# Pairing with a strand and covering a loop on YigI

This site on the medium/long-chain acyl-CoA thioesterase YigI poses a mixed chemical problem: a binder must cover greasy side chains while accommodating polar backbone and nearby charges. All structures and binding changes here are computed, and none is confirmed by experiment.

Target: MSKPASLPLAFEPEFIAGLRQIFEEKIPFNHLLGLKITRLEPAAVAARIDMRPDLVGHFAYNRLHGGVISAGLDAMGGLAVMAAIGAKHMDEAPMDRLHRFAKLGTIDLRIDYLRPGIGSHFELRAEVLRLGSRVATTRMEFLGPQGELMSAGAAAYIVS

Starting minibinder: DDDDYVYVYFSFELEDRDDGSELIVRWRQRFSREEIGDAPADAQARKYARAFVKAGYDVRASYMLSDDPNAPFDEERAREVDLADVLQ

Computed backbone of the complex, before any changes:
Amino acid sequence: MSKPASLPLAFEPEFIAGLRQIFEEKIPFNHLLGLKITRLEPAAVAARIDMRPDLVGHFAYNRLHGGVISAGLDAMGGLAVMAAIGAKHMDEAPMDRLHRFAKLGTIDLRIDYLRPGIGSHFELRAEVLRLGSRVATTRMEFLGPQGELMSAGAAAYIVS
Amino acid sequence: DDDDYVYVYFSFELEDRDDGSELIVRWRQRFSREEIGDAPADAQARKYARAFVKAGYDVRASYMLSDDPNAPFDEERAREVDLADVLQ
Repeated sequence: MSKPASLPLAFEPEFIAGLRQIFEEKIPFNHLLGLKITRLEPAAVAARIDMRPDLVGHFAYNRLHGGVISAGLDAMGGLAVMAAIGAKHMDEAPMDRLHRFAKLGTIDLRIDYLRPGIGSHFELRAEVLRLGSRVATTRMEFLGPQGELMSAGAAAYIVS
Repeated sequence: DDDDYVYVYFSFELEDRDDGSELIVRWRQRFSREEIGDAPADAQARKYARAFVKAGYDVRASYMLSDDPNAPFDEERAREVDLADVLQ
């Protein structure tokens, strides 16, 4: 009987390092937003943004710019798709899986702004609703420090 | 056949030793019941934990077994993995 190959690891350190570098550093706008990944699952992800003056959306009010919220949730939908692709192809080498992201692009983004973005930090969540061969759909949430729902969104992405 | 398989749901809490950033990584793997019990699942979790430690993370690892291919991870049912010899 032939020796079985090592069991695959969906999120090995090289894949995580590459994904973090792409999402947090190589996409300059995500770096500007201060997005940091906090959770990776095959179809669900989370990240954090710390509040700071550069993100304020009004001169007089200490609240997030609505554009920070929409850009953050768009990025999170993309991250959820990246994690799902990584888990789907976990028998491939990390760099090959990371290269699958080259065609990823937002088709549609809808955001409901429910409460002002007030707090010392925020959690952003996204999950894949469907990962098709050409299009993925996602749902996202923007949460305050106590888990209060501040904004919700849905998006679609080209994945091939 | 579904009766011949079990799912192992892994959870790794990672802290990057260089910058202190924290993240949780989770996934599931399907195993045949002939290949898997608590000892093989524990050994596999320890193998993954070694990879994360070598990559520069402090690691806490746990897993749970389930017959359900779509079980949410339940920390109360998860078994924490002893990593004393991994962290040496």

The binder's second strand pairs with target T38 and L40, while its first helix meets target L7, L9 and P13.

## Design 1: V to A at position 25, R to L at 26, Q to S at 44

What do smaller interface side chains do?

Prediction: They are computed to be strongly unfavorable. Previously, binder V25 touches target F11 and I16, R26 forms a salt bridge with target E41, and Q44 meets target L7. Trimming probably weakens these contacts, but no reliable pose emerges.

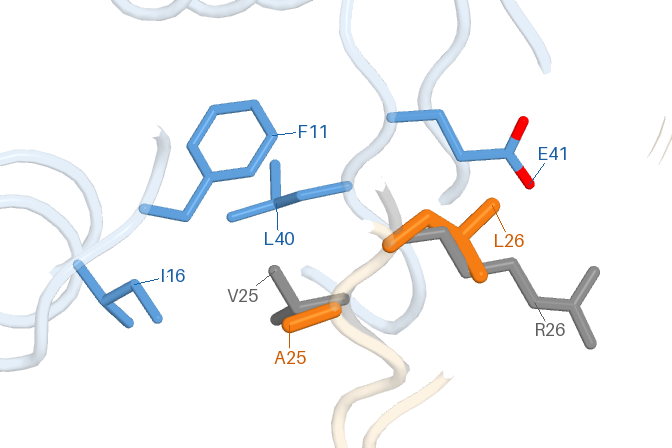
Edits at 25 and 26 on the earlier pose (old gray, new orange), with target F11, I16, L40 and E41 (blue). Only one of the repeated predictions is pictured each time, with dashes for its possible hydrogen bonds; the discussion ignores those that don't recur across predictions.

## Design 2: D to V at position 42, A to V at 51, F to Y at 52

How do these helix edits fare?

Prediction: The set is computed to be favorable and carries forward. Binder Y52 keeps the ring contacts with target P13 and I16 and adds a hydrogen bond to target F11's backbone, plausibly helping despite polar contacts lost elsewhere. Binder position 51 still meets target P13; position 42 makes no lasting contact.

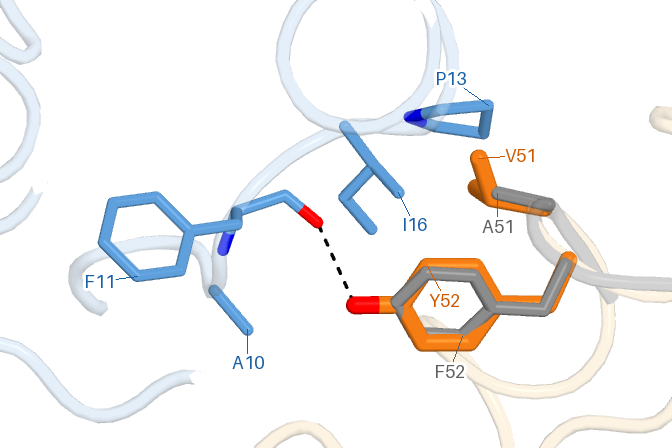
Edits at 51 and 52, with target F11, P13 and I16.

## Design 3: L to F at position 23, V to I at 51, Y to T at 52

What follows from redistributing bulk?

Prediction: Against the best design so far, this is computed to be strongly unfavorable. Binder L23 previously lies along target I37 through L40. A ring may fit poorly there, and threonine probably cannot reach target F11, but the pose is uncertain.

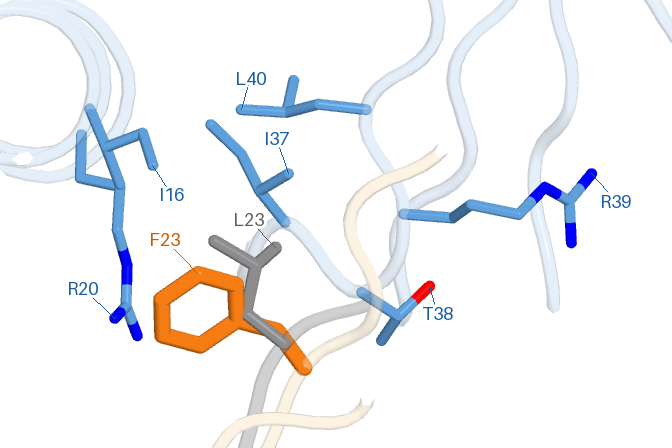
L to F at position 23 on the earlier pose, with target I37 through L40.

## Design 4: F to G at position 31, Q to E at 44, Y to N at 57

Do peripheral residues matter?

Prediction: These edits are computed to be unfavorable. Binder positions 44 and 57 lose glancing contacts, and binder S21 loses its hydrogen bond to target R20. Glycine, without steady contact itself, may loosen the strand.

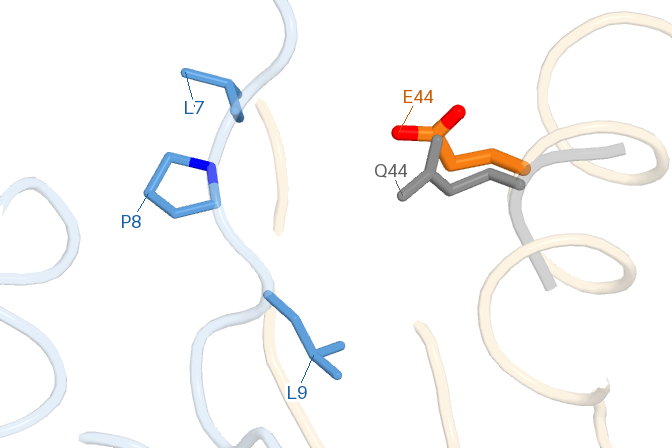
Q to E at position 44, with target L7, P8 and L9.

## Design 5: R to Q at position 26, W to V at 27, Q to W at 29

What if tryptophan moves along the strand?

Prediction: The result is computed to be very unfavorable. The edits remove the charge facing target E41 and the ring covering target L9 through F11, and add bulk near target P8. Without a dependable pose, the cause stays open.

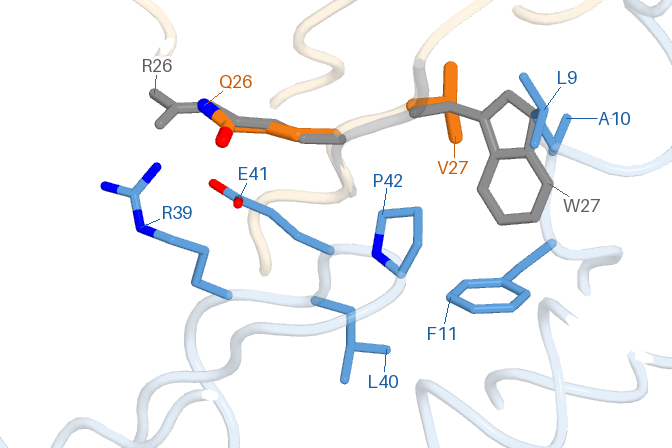
Edits at 26 and 27, with target L9, F11 and E41.

## Design 6: S to T at position 21, I to P at 24, F to N at 31

How does the pairing strand respond?

Prediction: This combination is computed to be strongly unfavorable. Binder I24 previously makes backbone hydrogen bonds with target T38 and L40. Proline lacks the amide hydrogen and likely disrupts that pairing, though the pose is unresolved.

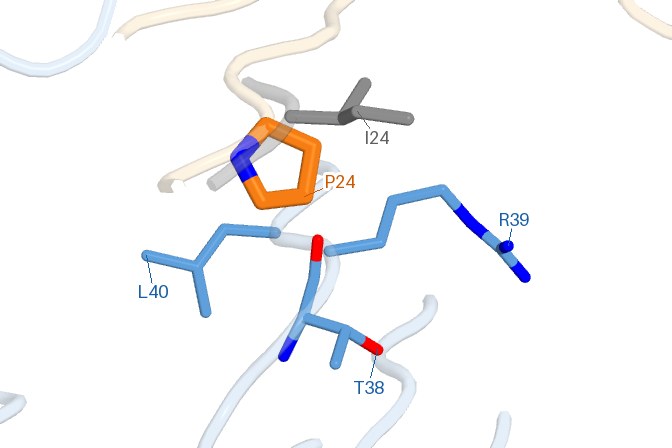
I to P at position 24 on the earlier pose, with target T38 through L40.

## Design 7: L to I at position 23, V to L at 51, Y to F at 57

What do conservative edits do?

Prediction: Together they are computed to be unfavorable. Binder I23 loses target R39, L51 only grazes target L9 and P13, and F57 loses a faint contact with target I16. Shape seems to matter alongside greasiness.

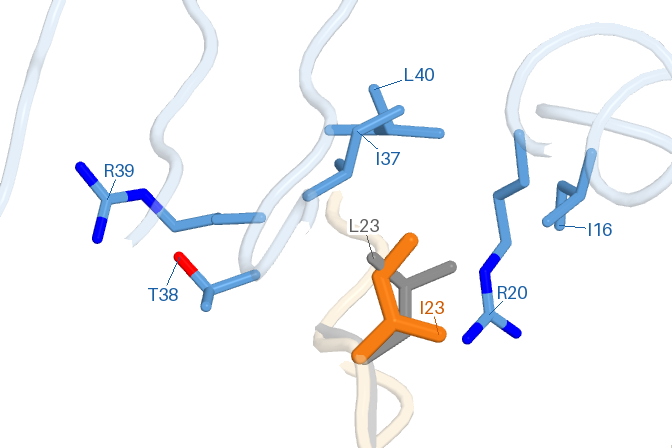
L to I at position 23, with target I37 through L40.

## Design 8: S to D at position 21, R to V at 26, E to D at 35

How does a more negative binder fare?

Prediction: It is computed to be unfavorable. Binder position 21 trades its hydrogen bond with target R20 for a salt bridge with target K36. Binder V26 keeps the backbone pairing but loses the salt bridge to target E41, a possible cost.

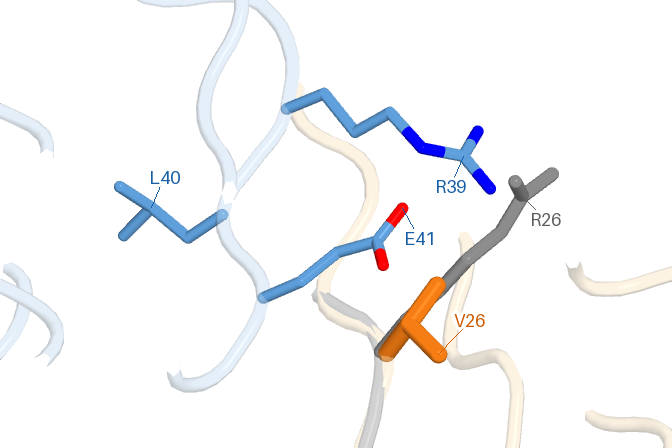
R to V at position 26, with target R39 through E41.

## Design 9: L to F at position 23, V to A at 25, Y to F at 52

What does reshaping the nonpolar face do?

Prediction: The effect is computed to be strongly unfavorable. Binder F23 meets target I16 and R20 but leaves I37, R39 and L40. Binder A25 loses target F11 and I16, and F52 lacks the hydroxyl for bonding to target F11. Each loss could contribute.

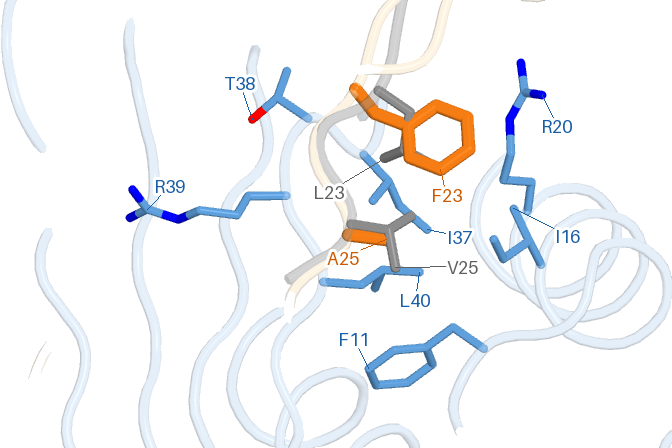
Edits at 23 and 25, with target F11, I16, R20 and T38.

## Design 10: L to F at position 14, F to G at 31, V to I at 51

What comes of more bulk facing the target helix?

Prediction: This design is computed to be very unfavorable. Binder F14 gains fuller contact with target I16, and I51 retains target P13. However, binder Y52 loses target I16 and S21 loses target R20. Crowding or a glycine-loosened strand may be responsible.

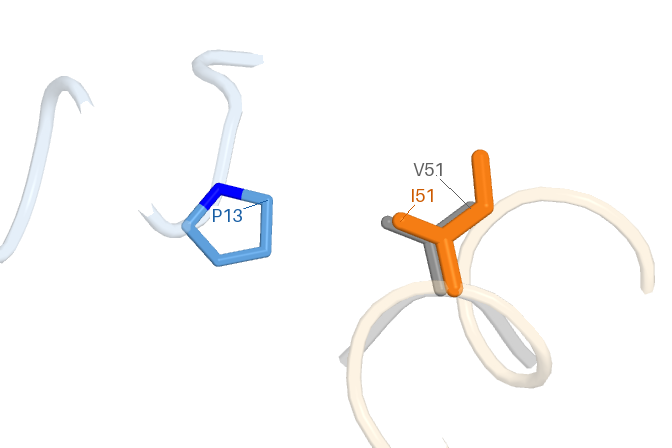
V to I at position 51, with target P13.

## Design 11: I to L at position 24, W to A at 27, Y to R at 48

What happens when rings facing the target loop are replaced?

Prediction: The edits are computed to be favorable, and all carry forward into the new best design so far. Binder Y48 bonds to the backbone of target A10 and E12; R48 instead bonds to that of L9, A10 and F11. Arginine's several donors suit exposed carbonyls.

Binder A27 keeps only target L9 from tryptophan's broad footprint, perhaps making room for binder F10 and F12, which now reach that leucine. Binder L24 preserves the strand pairing. No edit can be credited alone.

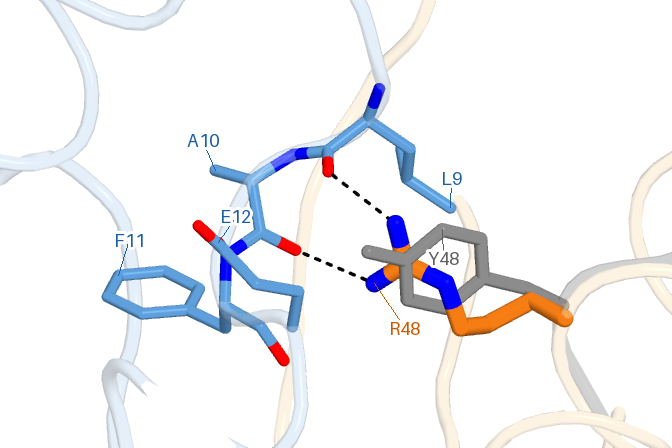
Y to R at position 48, with target L9 through E12.

## Design 12: D to E at position 2, S to P at 32, R to E at 79

Do outlying edits register?

Prediction: They are computed to be unfavorable. Binder position 32 stops brushing target K3, and binder R48 loses its bonds to target L9 and F11. The edited residues' own contacts do not explain this.

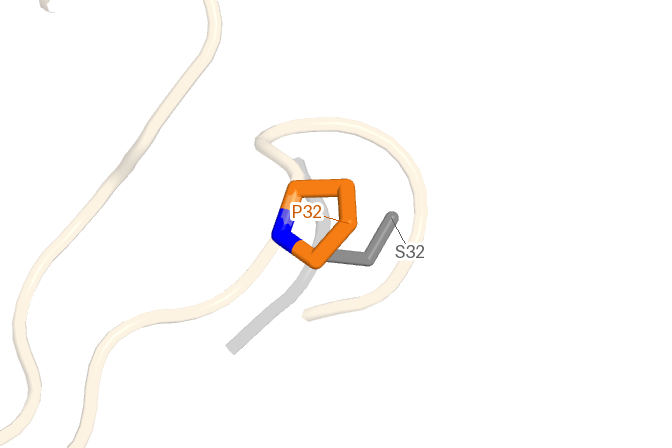
S to P at position 32, with the old binder laid onto the new pose.

## Design 13: F to M at position 10, R to T at 28, M to L at 64

How do edits across the sheet fare?

Prediction: The trio is computed to be strongly unfavorable. Binder positions 10 and 28 lose target L9, the latter only a light touch before. The pose shifts, and binder F12 and R48 also lose interactions with that leucine.

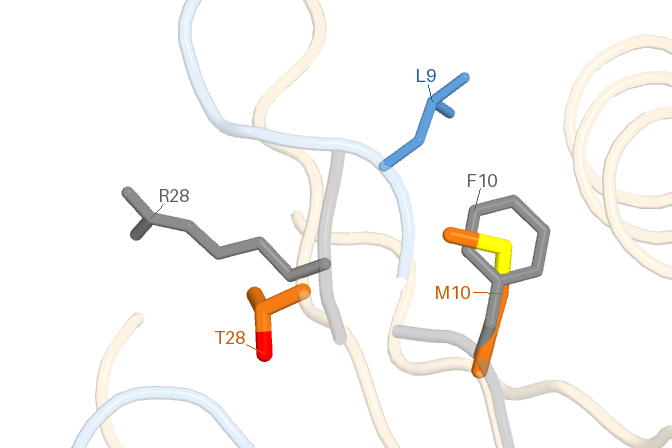
Edits at 10 and 28, with target L9.

## Design 14: F to M at position 10, P to S at 72, E to D at 76

What if loop edits accompany the methionine?

Prediction: Again the result is computed to be strongly unfavorable. Binder M10 and F12 lose target L9, while the edited loop positions have no stable contact. Flexible methionine may substitute poorly for a flat ring.

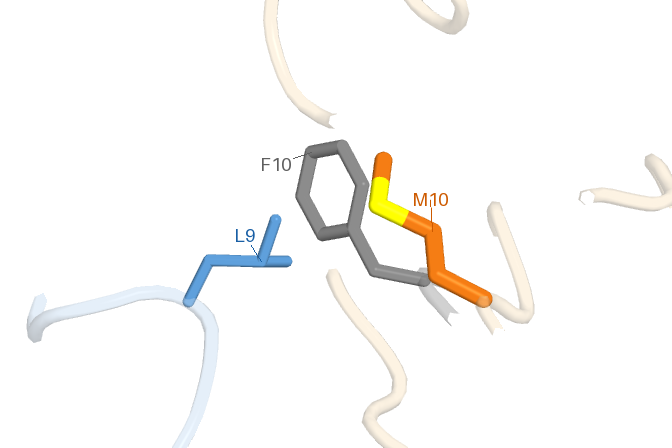
F to M at position 10, with target L9.

## Design 15: F to M at position 10, R to T at 28, V to A at 51

What if a smaller helix residue accompanies the sheet edits?

Prediction: This set is computed to be unfavorable. Binder A51 retains target P13, but M10 and F12 lose target L9; new contacts with target A10 may partly compensate. The recurring loss implicates position 10, although no design isolates it.

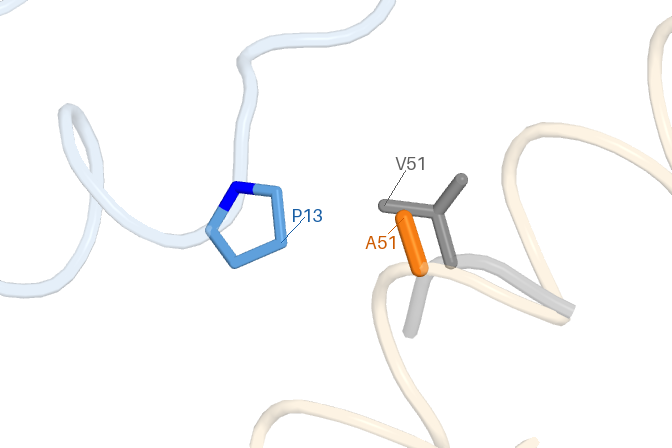
V to A at position 51, with target P13.

## The resulting binder

Design 11 is best overall, combining its edits with those of design 2. Relative to the start, it is computed to be strongly favorable, with a confidently modelled interface.

Final sequence: DDDDYVYVYFSFELEDRDDGSELLVRARQRFSREEIGDAPAVAQARKRARVYVKAGYDVRASYMLSDDPNAPFDEERAREVDLADVLQ

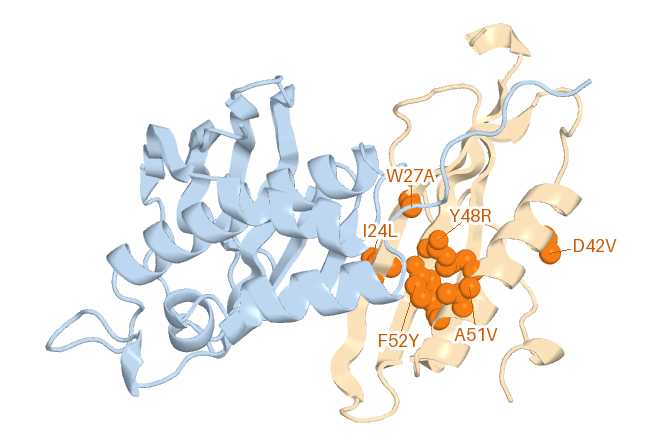
The final complex, with target pale blue, binder pale orange and changed side chains as orange spheres.

## What this target wants

The predictions favor backbone pairing from binder positions 24 and 26 to target T38 and L40. Around it they favor binder L23 and V25 for nonpolar packing, S21 for bonding to target R20, and R26 beside target E41.

At the loop, they favor aromatic binder F10 and F12 with small A27 around target L9, plus donors R48 and Y52 facing the target backbone. Compact binder V51 and A55 help cover target P13.

They disfavor designs with proline or glycine in the pairing strand, a reshaped side chain at 23, extra bulk at 51, or loss of the ring at 10 or the hydroxyl at 52. Each preference is inferred from combined edits.